# Side-chain swaps in a minibinder against a sugar acetyltransferase

The target is a sugar acetyltransferase from Actinomycetota.

Target sequence: MSSFFAFIRPLVGGIVRTTSEMFTRLAVIGPKDIRAKRFGEFGSGSSISWPTGSGFGEKWIWIGEDVLIAAHVTLSAGMGPGQEMLTNPVVRIGDRCLIGRGTSIIGHLTIEIGDDVFTGMNVYITDQNHGYEELDVPIGKQLPNEEAVEIGKGSWIGSGAIILPGSKIGDHVVVGANSVVTGEIPSYSVAVGSPAKVIRQYDGNSWELLKKKNPNL

Starting binder: MTIEELKEEMKELIEGDLSWKEIFDLIKAAELGDREELIEVLKDVVKEHKGTVDGDIFKKLLDLVENGEVTLDEVYDAVMFYMDVAAMKH

Structure prediction before any mutation:
Amino acid sequence: MSSFFAFIRPLVGGIVRTTSEMFTRLAVIGPKDIRAKRFGEFGSGSSISWPTGSGFGEKWIWIGEDVLIAAHVTLSAGMGPGQEMLTNPVVRIGDRCLIGRGTSIIGHLTIEIGDDVFTGMNVYITDQNHGYEELDVPIGKQLPNEEAVEIGKGSWIGSGAIILPGSKIGDHVVVGANSVVTGEIPSYSVAVGSPAKVIRQYDGNSWELLKKKNPNL
Amino acid sequence: MTIEELKEEMKELIEGDLSWKEIFDLIKAAELGDREELIEVLKDVVKEHKGTVDGDIFKKLLDLVENGEVTLDEVYDAVMFYMDVAAMKH
Repeated sequence: MSSFFAFIRPLVGGIVRTTSEMFTRLAVIGPKDIRAKRFGEFGSGSSISWPTGSGFGEKWIWIGEDVLIAAHVTLSAGMGPGQEMLTNPVVRIGDRCLIGRGTSIIGHLTIEIGDDVFTGMNVYITDQNHGYEELDVPIGKQLPNEEAVEIGKGSWIGSGAIILPGSKIGDHVVVGANSVVTGEIPSYSVAVGSPAKVIRQYDGNSWELLKKKNPNL
Repeated sequence: MTIEELKEEMKELIEGDLSWKEIFDLIKAAELGDREELIEVLKDVVKEHKGTVDGDIFKKLLDLVENGEVTLDEVYDAVMFYMDVAAMKH
């Protein structure tokens, strides 16, 4: 039996790979799907690719129009299924956004993503950290802190970037791949690094290089 | 030419000329499994950027797709790689 399996596996594998592209189209979740109706808002022209990531709390998640949510994206609101949230939406994704494969958007207070925002692959966005000020309590047992996250319209979030609680990313910002954002990045900027620092900014006439110490990091 | 060789050319040579809409349309076609749409969008990109480095690079990608030499997942990865590299050119 194992010899027979070893013999046929390459043939079956070839057939599966050859036909997989067709089935990707068939499995897409659009606005008319029952699964899309779980969301607080799921705009026309928007889609979620199969397979999805692990996620819950769709009632508190609003997806605008003409949004592409790629495969393996996790969209979550709250700490578990069925939680009643104090904010609505907890996660808002604007119109014409592209959320890249493997990205996680994990909301507990408010994560707001403006129109025309693109992320690369495997971006992580969260509005919650643990507290740390109680010196005699392990950090994992302290109450979480939540600070809203905002990503302004027309911004690019590079692959592997991490957007942490309290991040305020303006309009038309480039966040470089693998950067970590923890604070405010002004509109019309390029920011890179961990923690991310602005290295270029539009001054009303041209794009100026700002970081002389490490200009290309 | 392989897709990996093409990505190396992107890293070294691109100007970052593709528009927001062009990137979105390429990614959408690849992600949703629509090979015919991907080819149409690639042809439009090549025409719009004719005579440029980026146009030449996307012509090579179009050829790989038309010849059946790459999967749609490989195209998706290549366009995302282009986007990450291009974002740093300005």

All structures and binding outcomes here are computed predictions, not measurements.

## Around target Phe118, Trp156 and Arg25

Design 1. Binder Ile27 rests on target Leu98, and binder Met83 on target Trp156. Would I regret ordering I27T+M83I?

Prediction: Not really; modelled binding is about unchanged, and the starting binder remains the parent, the design to beat. Both new side chains keep the old partners, suggesting that neither contact demands an exact shape.

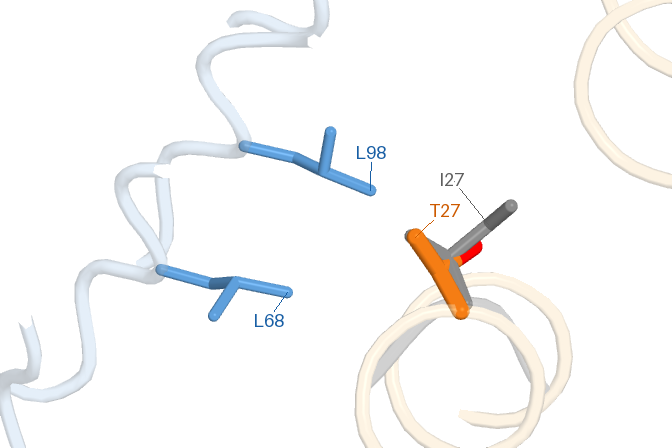
I27T beside target Leu68 and Leu98, with the old side chain gray, the new one orange and target residues blue. These views use one predicted model apiece and draw its polar contacts as dashes; the description keeps to bonds found in a majority of the models.

Design 2. Binder Trp20 lies against target Phe118 and Trp156, sharing the latter with binder Met83. How does binding shift, if at all, with W20M+M83Y?

Prediction: It hardly shifts, so the parent stays. Binder Met20 keeps both aromatic partners, and Tyr83 hydrogen-bonds to the target backbone at Phe118 and Ile157. Binder Asp34 loses its salt bridge to target Arg25, possibly offsetting that gain.

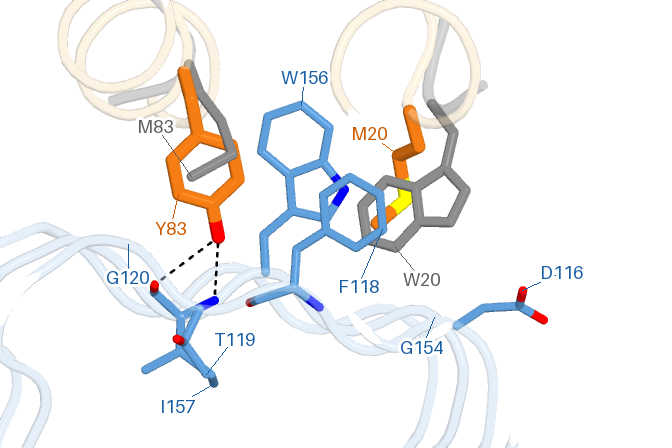
W20M+M83Y near target Phe118, Trp156 and Ile157.

Design 3. Binder Asp34 pairs with target Arg25, and binder Leu72 touches target Glu21. Is D34E+L72M likely to harm binding?

Prediction: No, it is likely neutral, and neither swap is kept. Binder Glu34 only grazes target Arg25, and binder Met72 has no lasting partner, so the old contacts probably contribute little.

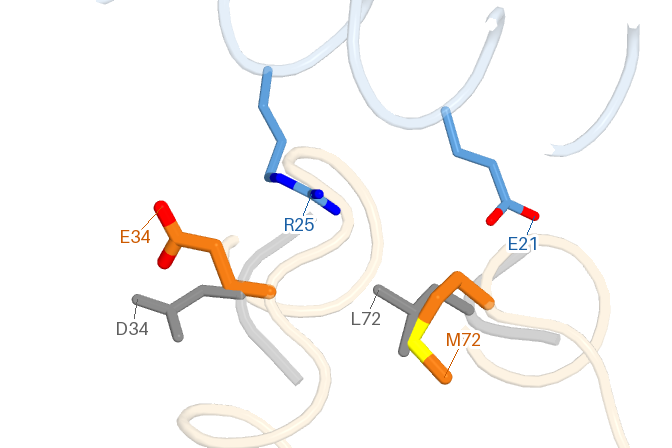
D34E+L72M with target Glu21 and Arg25.

Design 4. Binder Trp20 covers target Phe118 and Trp156, while Asp34, in a binder loop, pairs with target Arg25. What does W20R+D34K do to affinity?

Prediction: It raises predicted affinity, and this design becomes the parent. Binder Arg20 still touches target Phe118 and hydrogen-bonds to the target backbone at Asp116 and Gly154. Binder Lys34 meets target Arg25 without a salt bridge. Arginine's ability to reach backbone carbonyls is a plausible cause, though the swaps are not tested separately.

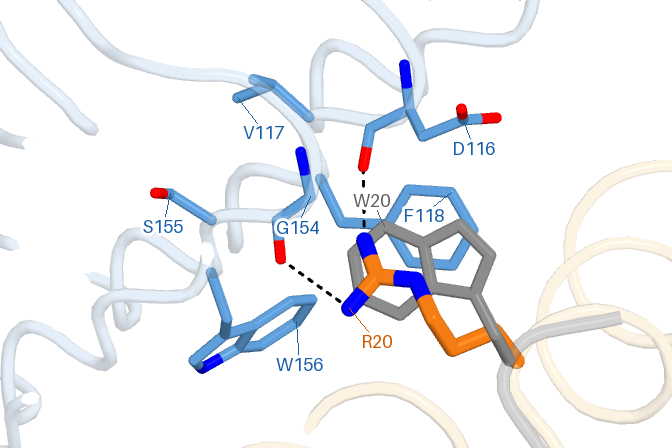
W20R among target Asp116, Phe118, Gly154 and Trp156.

## The hydrophobic surface around target Leu68, Leu98 and Met121

Design 5. Binder Arg20 bonds to the target backbone, and binder Met80 sits on target Leu98, Gly120 and Met121. Is R20S+M80K an order I'd regret?

Prediction: Probably; computed binding gets far worse, and the parent stands. Binder Ser20 loses both backbone bonds. Binder Lys80 bonds to the backbone of target Thr119 but leaves target Leu98. Both the lost bonds and a charge in greasy surroundings could be costly.

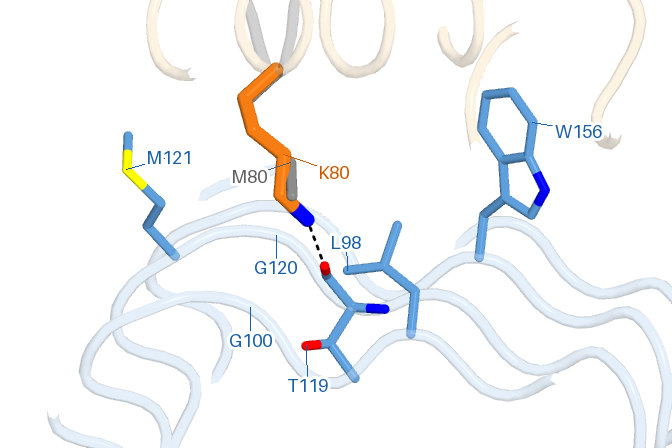
M80K near target Leu98, Thr119, Gly120 and Met121.

Design 6. Binder Leu32 touches target Val28 and Leu68, and binder Arg35 forms a salt bridge with target Glu21. Which way, if any, does L32F+R35M move binding?

Prediction: It stays about level, and the parent is retained. Binder Phe32 adds contacts with target Ser47 and Ser49, while binder Met35 gives up the bridge. The effects may cancel, or both may be small.

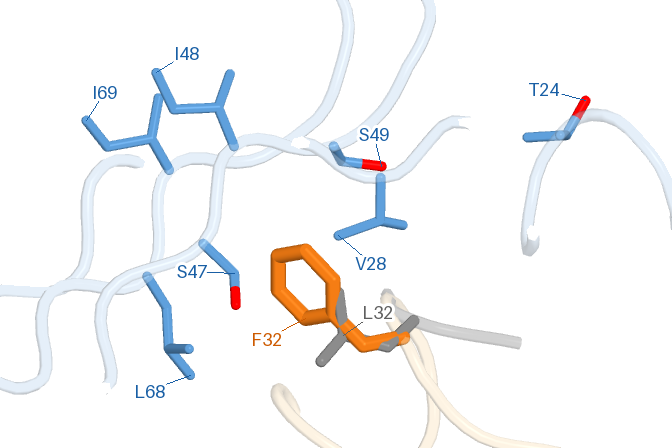
L32F beside target Val28, Ser47, Ser49 and Leu68.

Design 7. Binder Arg20 bonds to the target backbone at Asp116 and Gly154, and binder Met83 leans on target Trp156. Is R20W+M83P likely to hurt binding?

Prediction: Yes, it is likely harmful, and is dropped. Binder Trp20 trades the backbone bonds for contact with target Trp156, which binder Pro83 also touches. The missing bonds may matter, as may proline's tendency to disrupt a helix, here the binder's fifth.

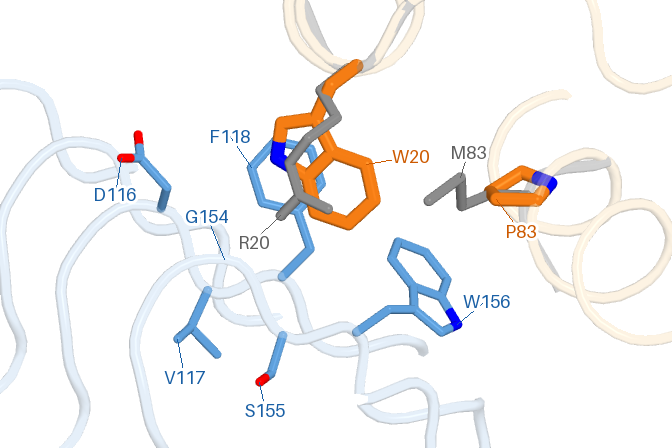
R20W+M83P with target Asp116, Phe118, Gly154 and Trp156.

Design 8. Binder Phe24 nestles among target Leu68, Leu98 and Phe118. Binder Tyr76 touches target Met121 and Arg101, bonding to the latter's backbone. What does F24R+Y76L do to affinity?

Prediction: It leaves expected affinity about the same, so the parent holds. Binder Arg24 leaves both leucines but bonds to the backbone of target Asp66, perhaps in compensation. Binder Leu76 keeps both neighbours without the hydrogen bond.

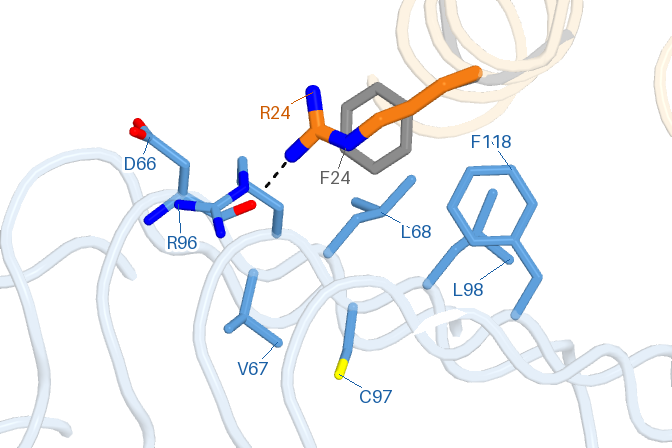
F24R near target Asp66, Leu68, Leu98 and Phe118.

Design 9. Neither Lys7 nor Ile23 of the parent contacts the target consistently. Would I be sorry to order K7D+I23E?

Prediction: Not really; modelled binding is essentially unchanged, as is the choice of parent. Binder Asp7 stays out of contact and Glu23 merely brushes the target's Phe118, so both charges probably remain in water.

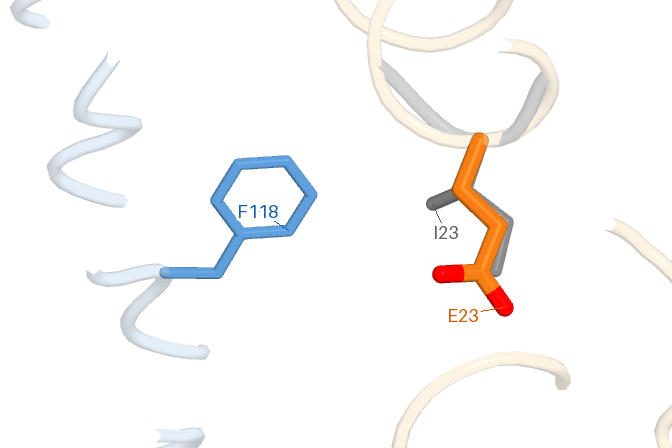
I23E beside target Phe118.

## From target Arg101 across to Trp156

Design 10. Binder Glu31 forms a salt bridge with target Arg101 and hydrogen-bonds to target Ser49 and the Ala71 backbone. Binder Tyr76 bonds to that arginine's backbone. How, if at all, does binding shift with E31A+Y76F?

Prediction: It shifts upward, making this design the parent. Binder Ala31 bonds to target Ser49 through its own backbone, and binder Phe76 lies against target Ala70, Arg101 and Met121. Binder Asp77 takes over the salt bridge. The old polar groups may have cost more to strip of water than their bonds repaid, though neither swap can be credited alone.

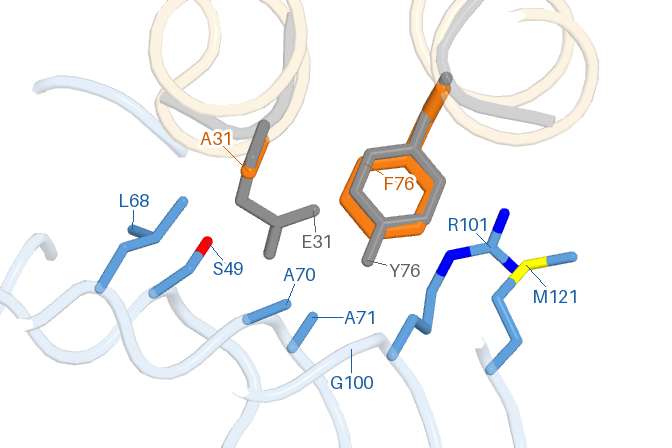
E31A+Y76F among target Ser49, Ala70, Arg101 and Met121.

Design 11. Binder Ile27 touches target Leu98, and binder Met80 now rests on target Gly120 and Met121. Is I27W+M80Y likely to damage binding?

Prediction: Yes, likely severely, so the parent stays. Binder Trp27 spreads over target Leu98, Phe118 and Trp156, but binder Tyr80 loses target Met121, and binder Leu32 leaves target Ser47, Ser49 and Leu68. The two bulky rings may prop the interface open.

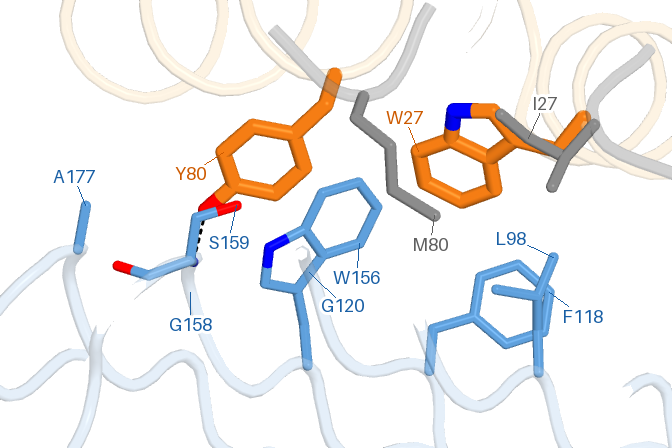
I27W+M80Y near target Leu98, Phe118, Gly120 and Trp156.

Design 12. Binder Arg20 bonds to the backbone of target Asp116, and binder Met80 contacts target Gly120 and Met121. What happens to affinity with R20L+M80F?

Prediction: Computed affinity falls sharply, and both swaps are discarded. Binder Leu20 touches target Phe118 and Trp156 but loses the bond. Binder Phe80 adds target Leu98 and Gly100, yet binder Leu32 again loses contacts. A rigid ring may fit less well than flexible methionine.

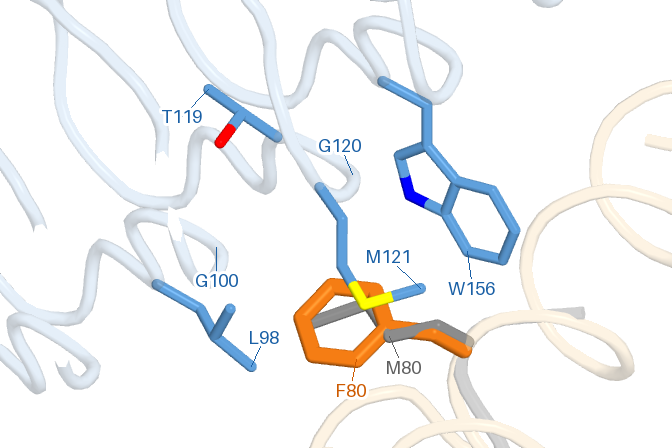
M80F with target Leu98, Gly100, Gly120 and Met121.

Design 13. Binder Ile27 meets target Leu98, and binder Met83 meets target Phe118 and Trp156. Is I27A+M83G something I'd regret ordering?

Prediction: No, predicted binding improves, and this design becomes the parent. Both small residues scarcely reach the target, but binder Ile23 gains target Phe118, binder Met80 regains target Leu98, and binder Arg20 recovers its bond to target Gly154. Removing bulk may let these neighbours settle closer.

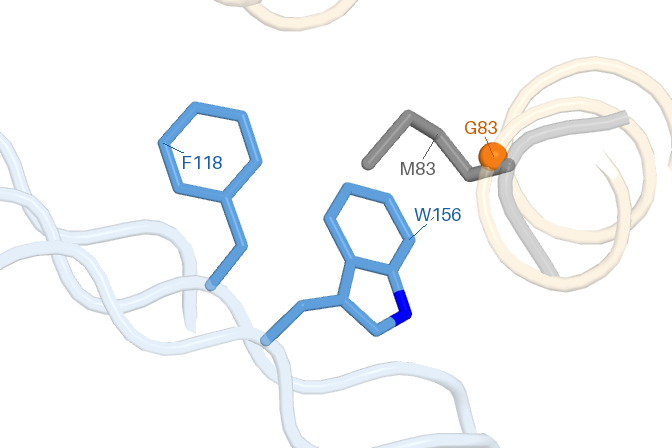
M83G beside target Phe118 and Trp156.

## Target Leu68, Ser159 and Arg200

Design 14. Binder Phe24 contacts target Leu68, Leu98 and Phe118, and the backbone of binder His90 bonds to target Arg200. Does binding shift with F24W+H90R?

Prediction: It shifts downward, so the parent is kept. Binder Trp24 adds target Asp66 and Val67, while binder Arg90 loses the bond and only skims target Arg200 and Trp207. That loss, or crowding by the larger ring, may be responsible.

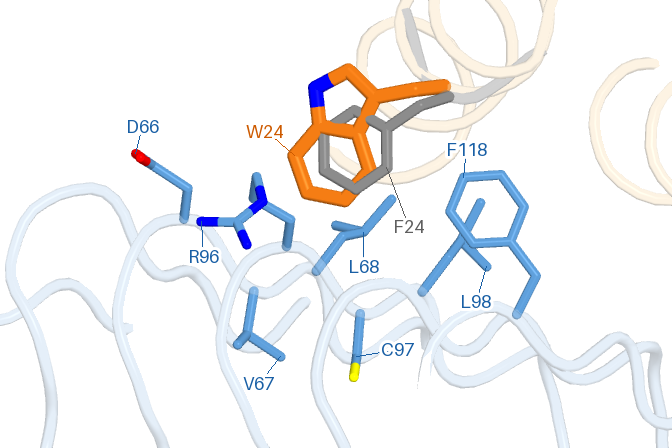
F24W among target Asp66, Val67, Leu68, Leu98 and Phe118.

Design 15. Binder Ala31 contacts target Ser49 and Leu68. Binder Asp84 hydrogen-bonds to target Trp156 and to both side chain and backbone of target Ser159. Is A31Q+D84N likely to harm binding?

Prediction: Yes, likely by a large margin, and the parent stands. Binder Gln31 touches only target Ala70, and binder Asn84 only target Trp156, with their hydrogen bonds gone. Asparagine probably suits this cluster of donors less well than a carboxylate does, though glutamine's bulk may share the blame.

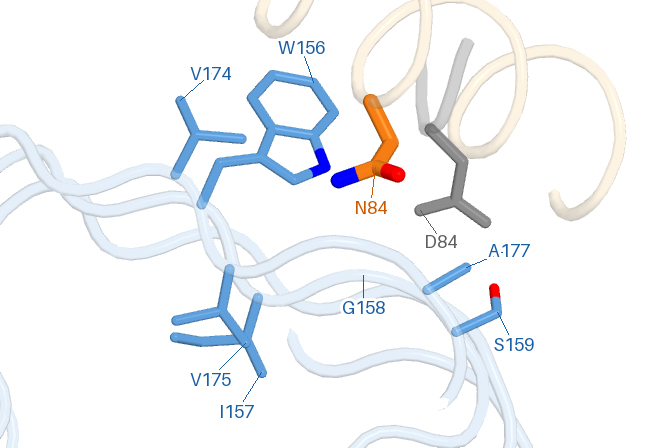
D84N near target Trp156, Gly158 and Ser159.

## The whole interface

Design 13 ranks best, with predicted binding far better than the start. It carries W20R+I27A+E31A+D34K+Y76F+M83G.

Final binder: MTIEELKEEMKELIEGDLSRKEIFDLAKAAALGKREELIEVLKDVVKEHKGTVDGDIFKKLLDLVENGEVTLDEVFDAVMFYGDVAAMKH

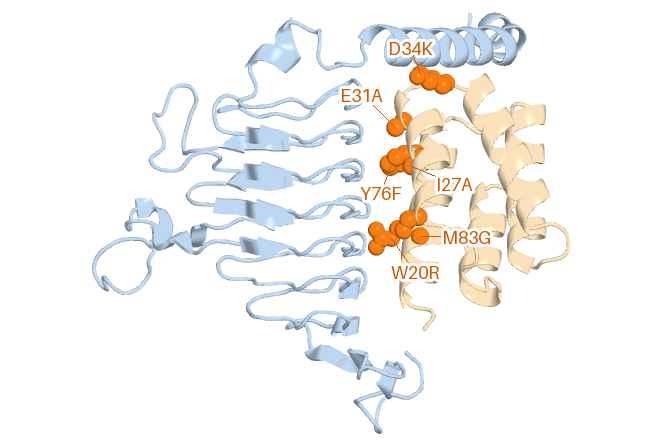
The final complex, with the target pale blue, the binder pale orange and side chains that differ from the start as orange spheres.

The predictions favor a hydrophobic centre on the binder's second and fifth helices, where Phe24, Leu32, Phe76 and flexible Met80 cover target Leu68, Leu98, Phe118 and Met121. Around it, they favor a long hydrogen-bond donor at binder position 20, a carboxylate at 84 facing target Ser159, and small side chains at binder positions 27, 31 and 83. The salt bridges to target Glu21 and Arg25 appear dispensable.

Because swaps come in pairs, each preference is an inference. With that caution, the predictions argue against replacing binder Arg20 or Asp84, placing lysine or an aromatic ring at 80, or putting proline at 83. Tryptophan at 24 or 27 is also suspect: it touches more of the target, yet both designs carrying it are predicted to bind less well.